The binder in this study covered a mostly helical surface of a winged helix DNA-binding protein from Sphingomonas. Stretches from near both ends of the target's chain made up that surface, with leucines and phenylalanines lying among charged and polar side chains. The binder was a 91-residue helical miniprotein that rested its second helix against this face.

Target sequence: MASELRLVSAQWSILLDLFISAFERRAVPTGDACLASSAPHSTALRHVIFLMEAGYVTRLPDPEDARRTLVGLTPKGLDFVGGCLQAEFDALKAALAGRID

Starting binder: SAAEAWRERASRMSEEQFYGLYLLARIRVRIARERGESPEEARRRARRLGEALARVRDDEELMRVLREYLGEGVEFTEEELRELVEMLRRR

The two are predicted to dock like this:
């Protein structure tokens, strides 16, 4: 229970950072994605690998530096994060509309 | 770039919709990083915001409530906050 919730939180942080980066058109090296979880590097890397195995994250070649591996959201990952955020956005709209009614 | 490729895949969303989700994502990532909170704690905070928004009477009060929810350290311009408010009020 507690470790499952913590894994979800750290994985969610990584996914959110990659969503933000996609909007900002910012390339994300794997190390930077790991920093988004606030977990120790080896633990954060396992989260990234888990997200890749789940189909939410993929490795991308870096055309400007072949020594780096970039990471980004897959279409499935983008839809997942965007869907969660959209559901929250819609709930906030509904709450605000109920107030104005 | 890789970020551009993913943004192009999100083209089914309007640019304004994507921007609204981006602003919300910035709120969520900050909360997740600073507090290490459980999903339940995150839902409780979101509920408190919804309750505060239900009491808002005008745009000035809405802006104040959103600034309080965002907290110190999340830098939204006044324009970004107005755009978020407009997107939230859109029917």
């Amino acid at each position: 229970m507690a470790s499952e919730l913590r894994l979800v939180s750290a994985q969610w942080s990584i996914l959110l950072d990659l969503f933000i980066s996609a909007f900002e058109r910012r390339a994300v090296p794997t190390g930077d994605a790991c920093l988004a979880s606030s977990a120790p590097h080896s633990t954060a890397l396992r989260h990234v690998i888990f997200l890749m195995e789940a189909g939410y994250v993929t490795r991308l070649p870096d055309p400007e530096d072949a020594r780096r591996t970039l990471v980004g959201l897959t279409p499935k990952g983008l839809d997942f994060v965007g869907g969660c955020l959209q559901a929250e956005f819609d709930a906030l709209k509904a709450a605000l509309a109920g107030r104005i009614d | 770039s890789a970020a551009e490729a993913w943004r192009e895949r999100a083209s089914r969303m309007s640019e304004e919709q994507f921007y609204g989700l981006y602003l919300l994502a910035r709120i969520r990532v900050r909360i997740a990083r600073e507090r290490g909170e459980s999903p339940e704690e995150a839902r409780r905070r979101a509920r408190r915001l919804g309750e505060a928004l239900a009491r808002v009477r005008d745009d000035e009060e809405l802006m104040r409530v959103l600034r309080e929810y965002l907290g110190e350290g999340v830098e939204f311009t006044e324009e970004e906050l107005r755009e978020l408010v407009e997107m939230l009020r859109r029917r």

Every structure and outcome here was computed, and none reflects a measured affinity. Each variant was made from the best design so far, the incumbent, and compared with it. All replacements were in the binder.

## Variant 1: positions 19 and 32

Changing Tyr19 to Phe and Ala32 to Glu weakened predicted binding. On the second helix, Phe19 kept tyrosine's contact with target Phe23. Glu32 hydrogen-bonded to target Trp12 and Ser13, where alanine had simply rested against Ser13, but binder Arg90 lost its backbone bond to target Lys93. The new bonds brought no net gain, and the starting design stayed.

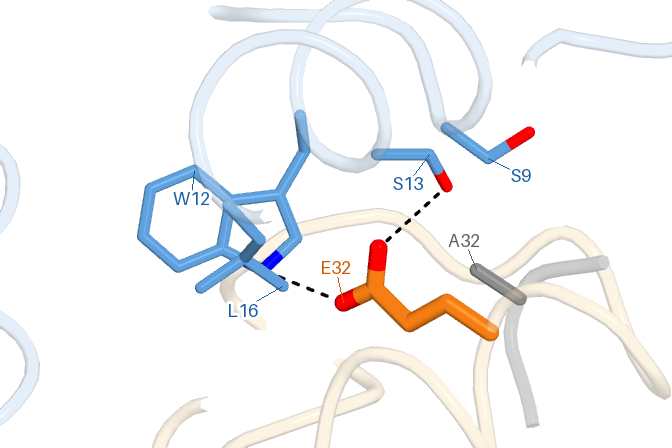
Ala32 to Glu near target Trp12 and Ser13, with the old side chain gray, the new one orange and target residues blue. These views use one predicted model apiece and draw its polar contacts as dashes; some don't hold up in repeat predictions, and the text doesn't count them.

## Variant 2: positions 3, 21, 33 and 57

Ala3 to Pro, Leu21 to Lys, Arg33 to Glu and Arg57 to Leu together came out far behind in the prediction. The binder could no longer be placed reliably. Leu21 had lain against target Phe19 and Leu85, an awkward setting for a charge, and Arg33 had paired with target Asp17, which glutamate would repel. Either could have contributed to the set's rejection.

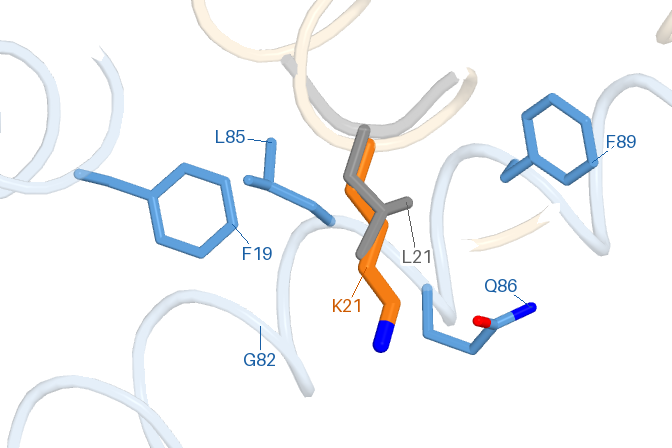
Leu21 to Lys beside target Phe19, Leu85, Gln86 and Phe89.

## Variant 3: position 50

With Gly50 to Ala, the modelled interface improved. Glycine, in the third helix, had only grazed target Ala95. Alanine lightly met target Ala91 and Leu92 as well, and binder Leu53 gained contact with Leu92. The methyl group probably filled a little space while steadying the helix. This became the incumbent.

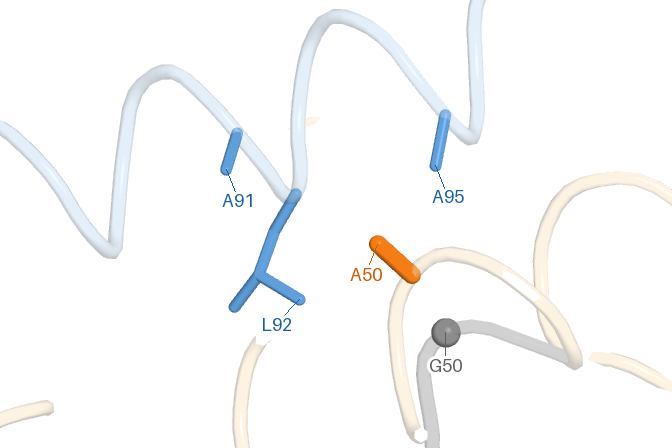
Gly50 to Ala facing target Ala91, Leu92 and Ala95.

## Variant 4: positions 17, 25, 50 and 88

The calculation strongly disfavored the combination of Gln17 to Ile, Ala25 to Phe, Ala50 to Trp and Leu88 to Trp. No dependable binding arrangement emerged. Gln17 had hydrogen-bonded to target Gln86, which isoleucine's side chain cannot do, and the other three replacements put large rings where smaller residues already met the target. Crowding was plausible, though its source was unresolved.

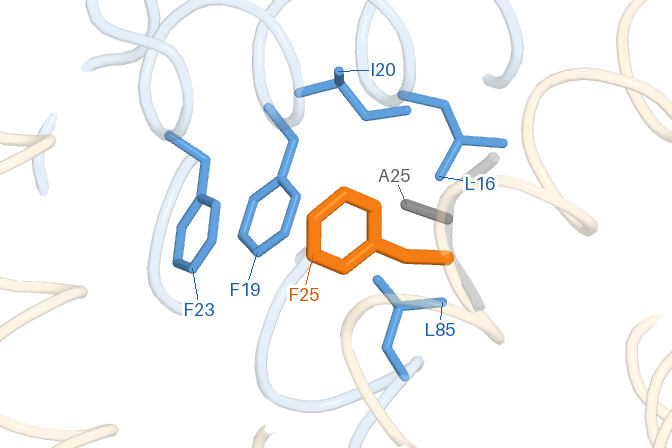
Ala25 to Phe among target Phe19, Ile20 and Leu85.

## Variant 5: position 25

Ala25 to Arg, on its own, made predicted binding much weaker. Alanine had nestled against target Phe19, Ile20 and Leu85, and with arginine the binder's placement became uncertain. A long, charged side chain presumably found neither room nor a partner in that greasy patch.

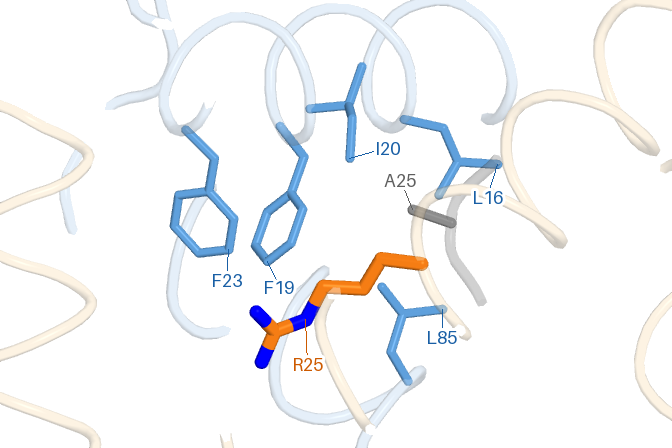
Ala25 to Arg with target Phe19, Ile20 and Leu85.

## Variant 6: position 25

When the replacement was Ala25 to Gln, the modelled interface deteriorated sharply. Again no reliable complex appeared. Glutamine is neutral, so charge alone could not explain the trouble here. Everything tried at this position was larger than alanine, which suggested a tight space. Ala25 stayed.

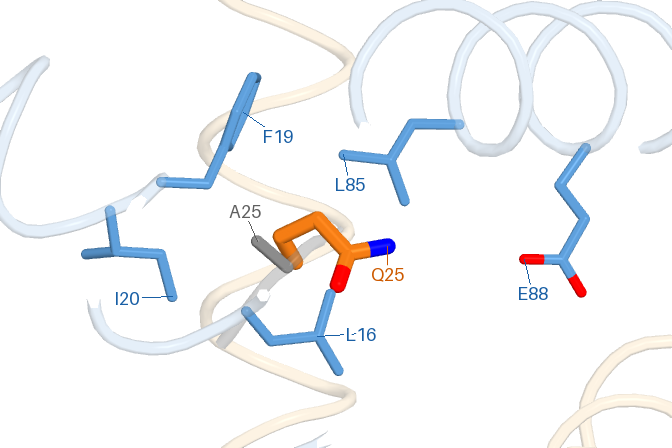
Ala25 to Gln with target Leu16, Phe19, Ile20 and Leu85.

## Variant 7: positions 29 and 90

Val29 to Leu with Arg90 to Glu came out ahead in the prediction. Leucine kept valine's contacts with target Ser13, Leu16 and Ile20 and also reached Asp17. Glu90, in the binder's tail, retained the backbone bond to target Lys93, while binder Glu4 gained a salt bridge to target Arg25. Longer reach, better helix propensity or removing a positive charge near a lysine might have helped. Both replacements were carried forward.

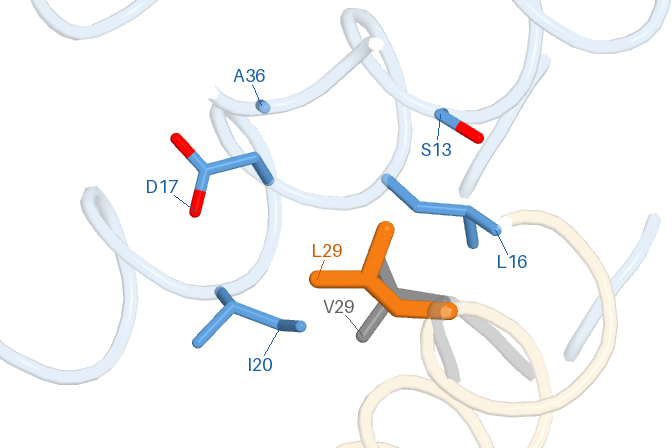
Val29 to Leu against target Ser13, Leu16, Asp17 and Ile20.

## Variant 8: position 90

Predicted binding was weaker after Glu90 to Lys. The backbone bond to target Lys93 survived, but the binder's first helix lost contacts with target Ala22 and Arg25. Repulsion between the lysines would fit the earlier gain when arginine left this position, although it did not directly explain those distant losses. Glu90 was retained.

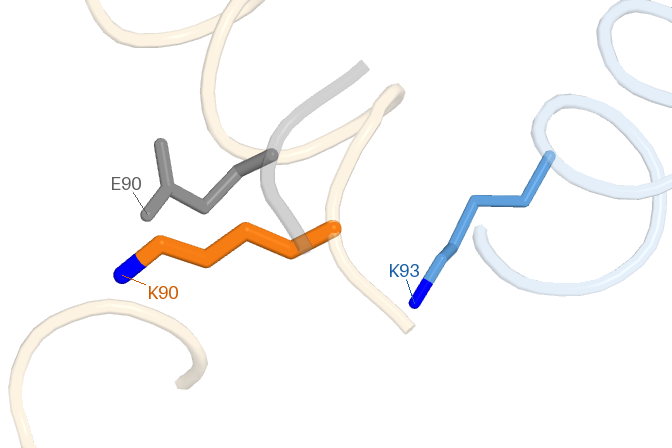
Glu90 to Lys beside target Lys93.

## Variant 9: position 50

Ala50 to Met fell far behind the incumbent in the prediction. Methionine pressed against target Ala91 and Leu92, where alanine had made only light contact, and the first helix shifted, losing its contacts with target Arg25. The longer side chain may have propped the helices apart. This site appeared to have room for a methyl group and little more.

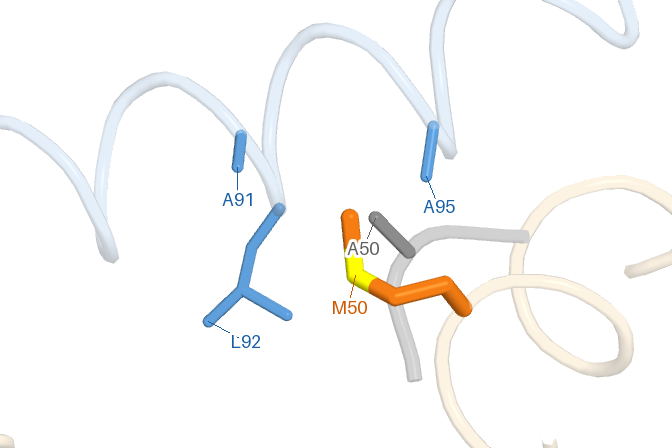
Ala50 to Met facing target Ala91, Leu92 and Ala95.

## Variant 10: positions 21, 22, 43 and 89

Leu21 to Met, Tyr22 to Ile, Arg43 to Ile and Arg89 to Trp were disfavored as a group by the calculation. Met21 added contact with target Phe19, and Trp89 reached target Leu96, while position 43 remained peripheral. Ile22 gave up tyrosine's hydrogen bond to target Glu24, and binder Arg28 and Leu62 lost contact with target Leu16 and Leu96, respectively. The loss could not be assigned to any one replacement.

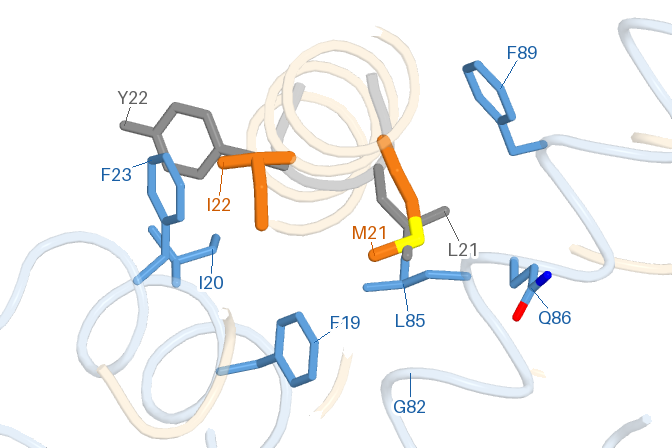
Leu21 to Met and Tyr22 to Ile near target Phe19, Phe23, Leu85 and Phe89.

## Variant 11: positions 21, 29, 89 and 91

Leu21 to Asn, Leu29 to His, Arg89 to Gln and Arg91 to Asp left predicted binding about the same. Asn21 lost target Phe89 but hydrogen-bonded to Gln86. His29 kept leucine's neighbors and added bonds to target Ser13 and the Ala36 backbone. Positions 89 and 91 had little contact either way. Polar residues seemed tolerable where they found partners, but the incumbent stayed.

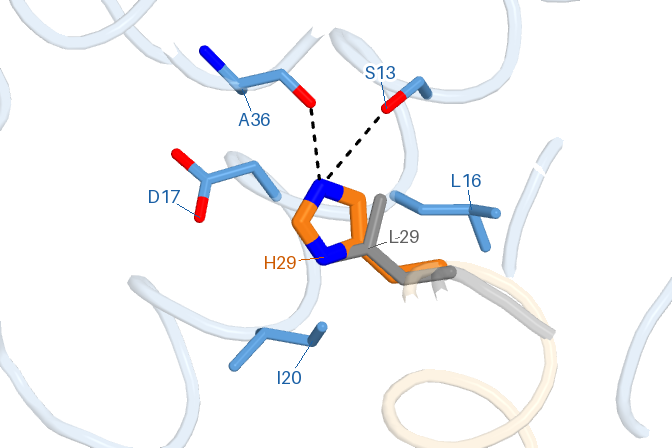
Leu29 to His among target Ser13, Leu16, Asp17, Ile20 and Ala36.

## Variant 12: position 69

Tyr69 to Arg made predicted binding much stronger. Neither residue, on the fourth helix, held a persistent contact with the target. Elsewhere, binder Ala32 and Glu37 gained backbone bonds to target Ser9, and binder Pro39 met target Phe80, while some first-helix contacts disappeared. The effect was probably indirect, perhaps a resettling of the binder's helices, and the contacts did not reveal its cause. This variant took over as incumbent.

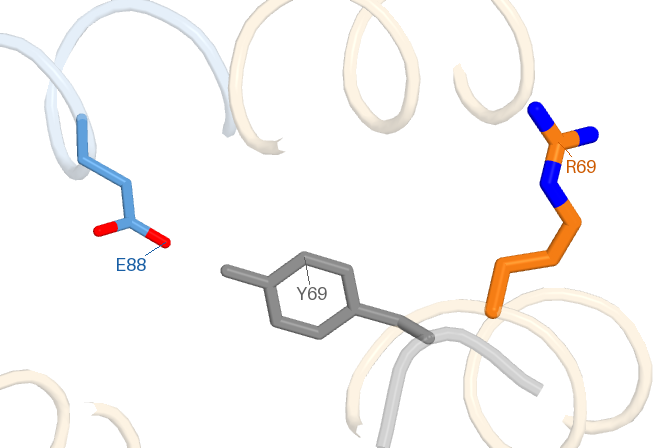
Tyr69 to Arg, shown with target Glu88.

## Variant 13: position 38

Ser38 to Thr made no clear difference to the prediction. This loop serine had brushed target Leu7, Ser9 and Trp12, whereas threonine settled against Val8. The extra methyl group apparently traded one modest contact for another, and serine was kept.

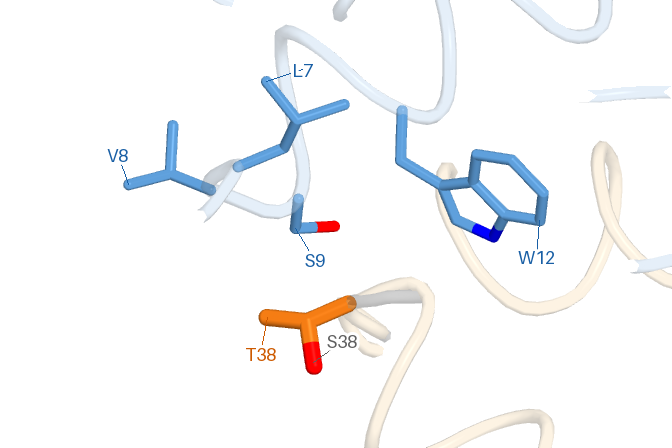
Ser38 to Thr near target Leu7, Val8, Ser9 and Trp12.

## Variant 14: positions 37, 53, 57 and 91

The modelled interface deteriorated with Glu37 to Met, Leu53 to Val, Arg57 to Lys and Arg91 to Lys. Val53 still touched target Leu96 and added Ala95, and the lysines changed little. However, binder positions 32 and 37 lost their backbone bonds to target Ser9, and Pro39 left target Phe80. Loosening around this loop may have mattered, though no replacement was tested alone.

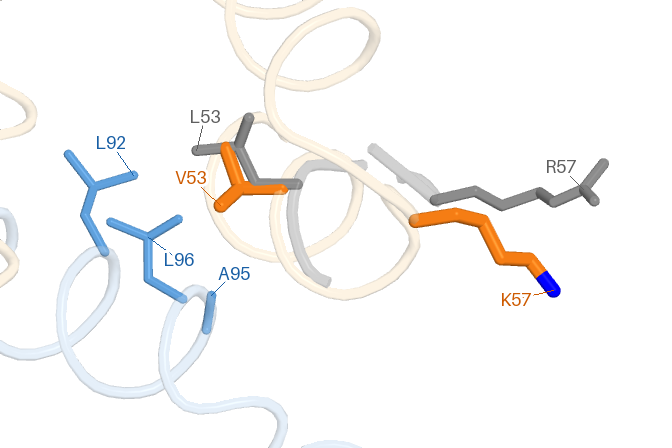
Leu53 to Val and Arg57 to Lys, with target Leu92, Ala95 and Leu96.

## Variant 15: positions 7, 17, 36 and 87

Together, Arg7 to Tyr, Gln17 to Glu, Gly36 to Arg and Met87 to Trp came out behind in the prediction. Tyr7 removed a like-charge encounter with target Arg25, but Glu17 lost contact with target Phe89, and Trp87 only skimmed it. The binder again lost its links to target Ser9 and Phe80. Replacing the flexible glycine might have strained that loop, and the incumbent stood.

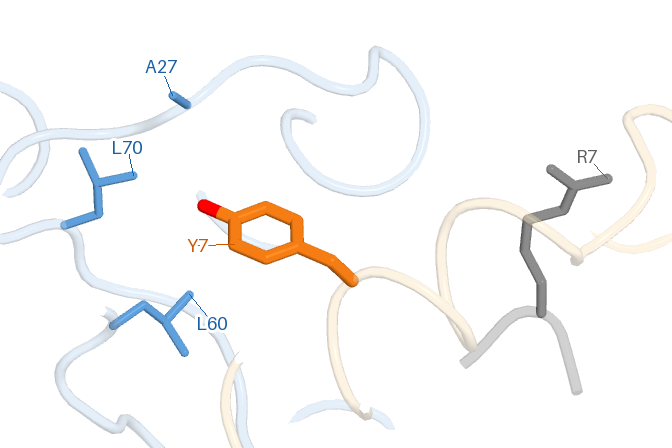
Arg7 to Tyr, with the old binder laid onto the new pose and target Ala27, Leu60 and Leu70 drawn.

## Variant 16: position 22

After Tyr22 to Asn, predicted binding was essentially unchanged. Tyrosine had touched target Ile20 and Phe23 and hydrogen-bonded to Glu24, while asparagine kept only Phe23. Binder Arg26 formed a salt bridge with Glu24, possibly compensating. The ring appeared dispensable, though with nothing gained it stayed.

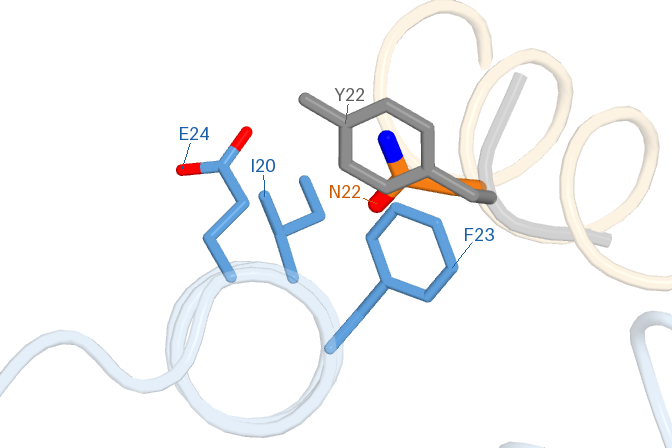
Tyr22 to Asn beside target Ile20, Phe23 and Glu24.

## Variant 17: position 90

Glu90 to Gln finished level with the incumbent in the prediction. The backbone bond to target Lys93 persisted. Since neutral glutamine served about as well, avoiding a positive charge seemed more important than supplying a negative one. Glutamate remained.

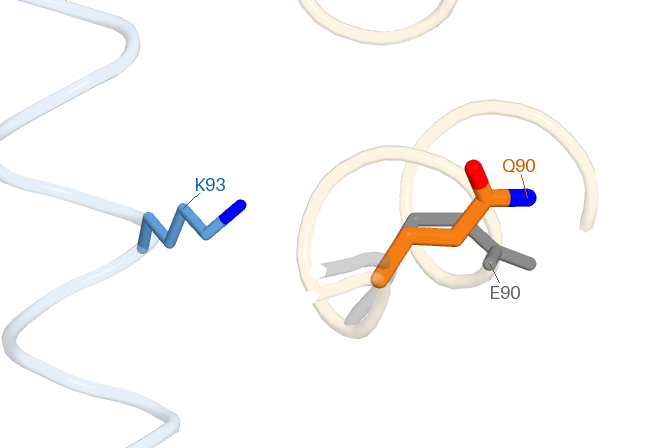
Glu90 to Gln beside target Lys93.

## Variant 18: positions 3, 10, 56 and 62

The calculation favored the set of Ala3 to Ile, Ala10 to Arg, Val56 to Ala and Leu62 to Val. Alanine at position 3 had touched only target Ala22, whereas isoleucine also reached Phe19, Phe23 and Leu78. Arg10 made a new salt bridge with target Asp79, which binder Trp6 now hydrogen-bonded to as well. Ala56 lost contact with target Arg99, and Val62 kept target Leu96. Better anchoring of the first helix was a plausible reason, but the credit belonged to the set, and all four were kept.

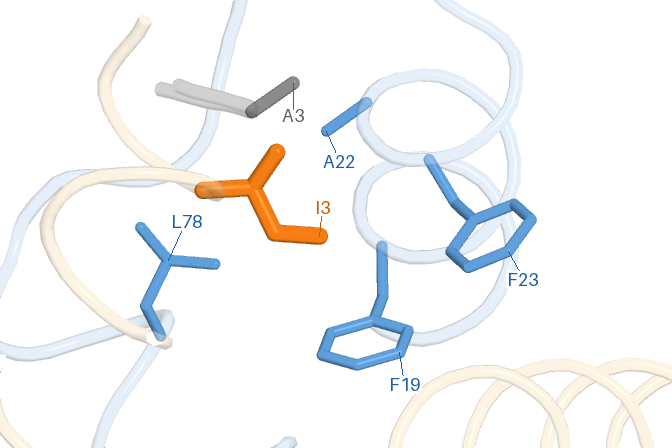
Ala3 to Ile against target Phe19, Ala22, Phe23 and Leu78.

## Variant 19: position 53

Leu53 to Asp left predicted binding far weaker. Leucine had rested on target Leu96, while aspartate made a backbone bond to target Arg99 instead. Binder Leu88 also lost Leu96, although other binder residues moved against it. A charge in this hydrophobic cluster probably forced a rearrangement, and the variant was dropped.

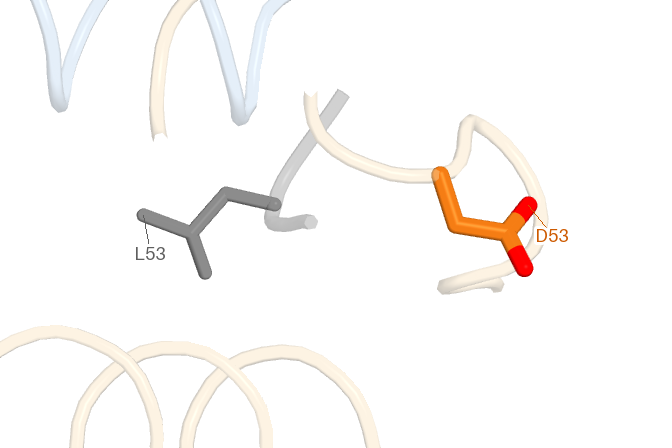
Leu53 to Asp, with the old binder laid onto the new pose and no target residue close enough to draw.

## What the predictions favored

The best design was variant 18, far ahead of the start in the prediction and with a confidently modelled interface. It carried Ala3 to Ile, Ala10 to Arg, Val29 to Leu, Gly50 to Ala, Val56 to Ala, Leu62 to Val, Tyr69 to Arg and Arg90 to Glu.

Final binder: SAIEAWRERRSRMSEEQFYGLYLLARIRLRIARERGESPEEARRRARRLAEALARARDDEEVMRVLRERLGEGVEFTEEELRELVEMLRER

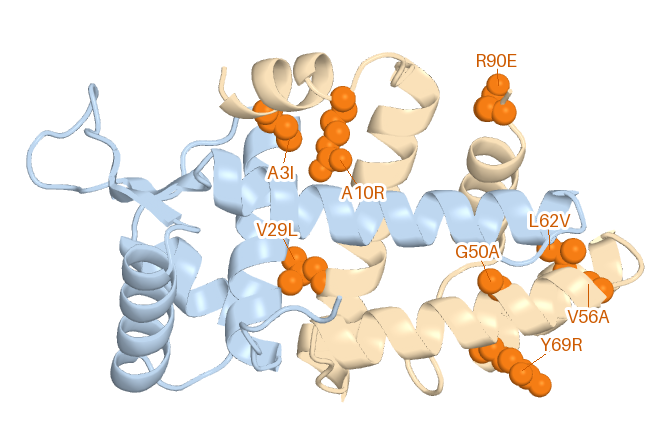
The final complex, with the target pale blue, the binder pale orange and side chains that differ from the start as orange spheres.

The predictions favored a binder that covered two hydrophobic patches. Around target Leu16, Phe19, Ile20 and Leu85, the second helix supplied a small Ala25 flanked by Leu21 and Leu29, whose positions tolerated polar residues with hydrogen-bond partners in one combined variant. Along target Phe89 to Leu96, the binder used Leu49, Leu53 and Leu88, with alanine preferred at position 50.

At the edges, the best design set Ile3 and Trp6 against target Phe19 and Leu78, and paired its Arg9 and Arg10 with target Asp79, Glu4 with Arg25, and Arg28 with Glu88. Binder Arg69 was strongly favored without any steady contact of its own, and position 90 did best as glutamate or glutamine. The calculations argued against bulk at binder positions 25 and 50, a negative charge at 53 and a positive charge at 90.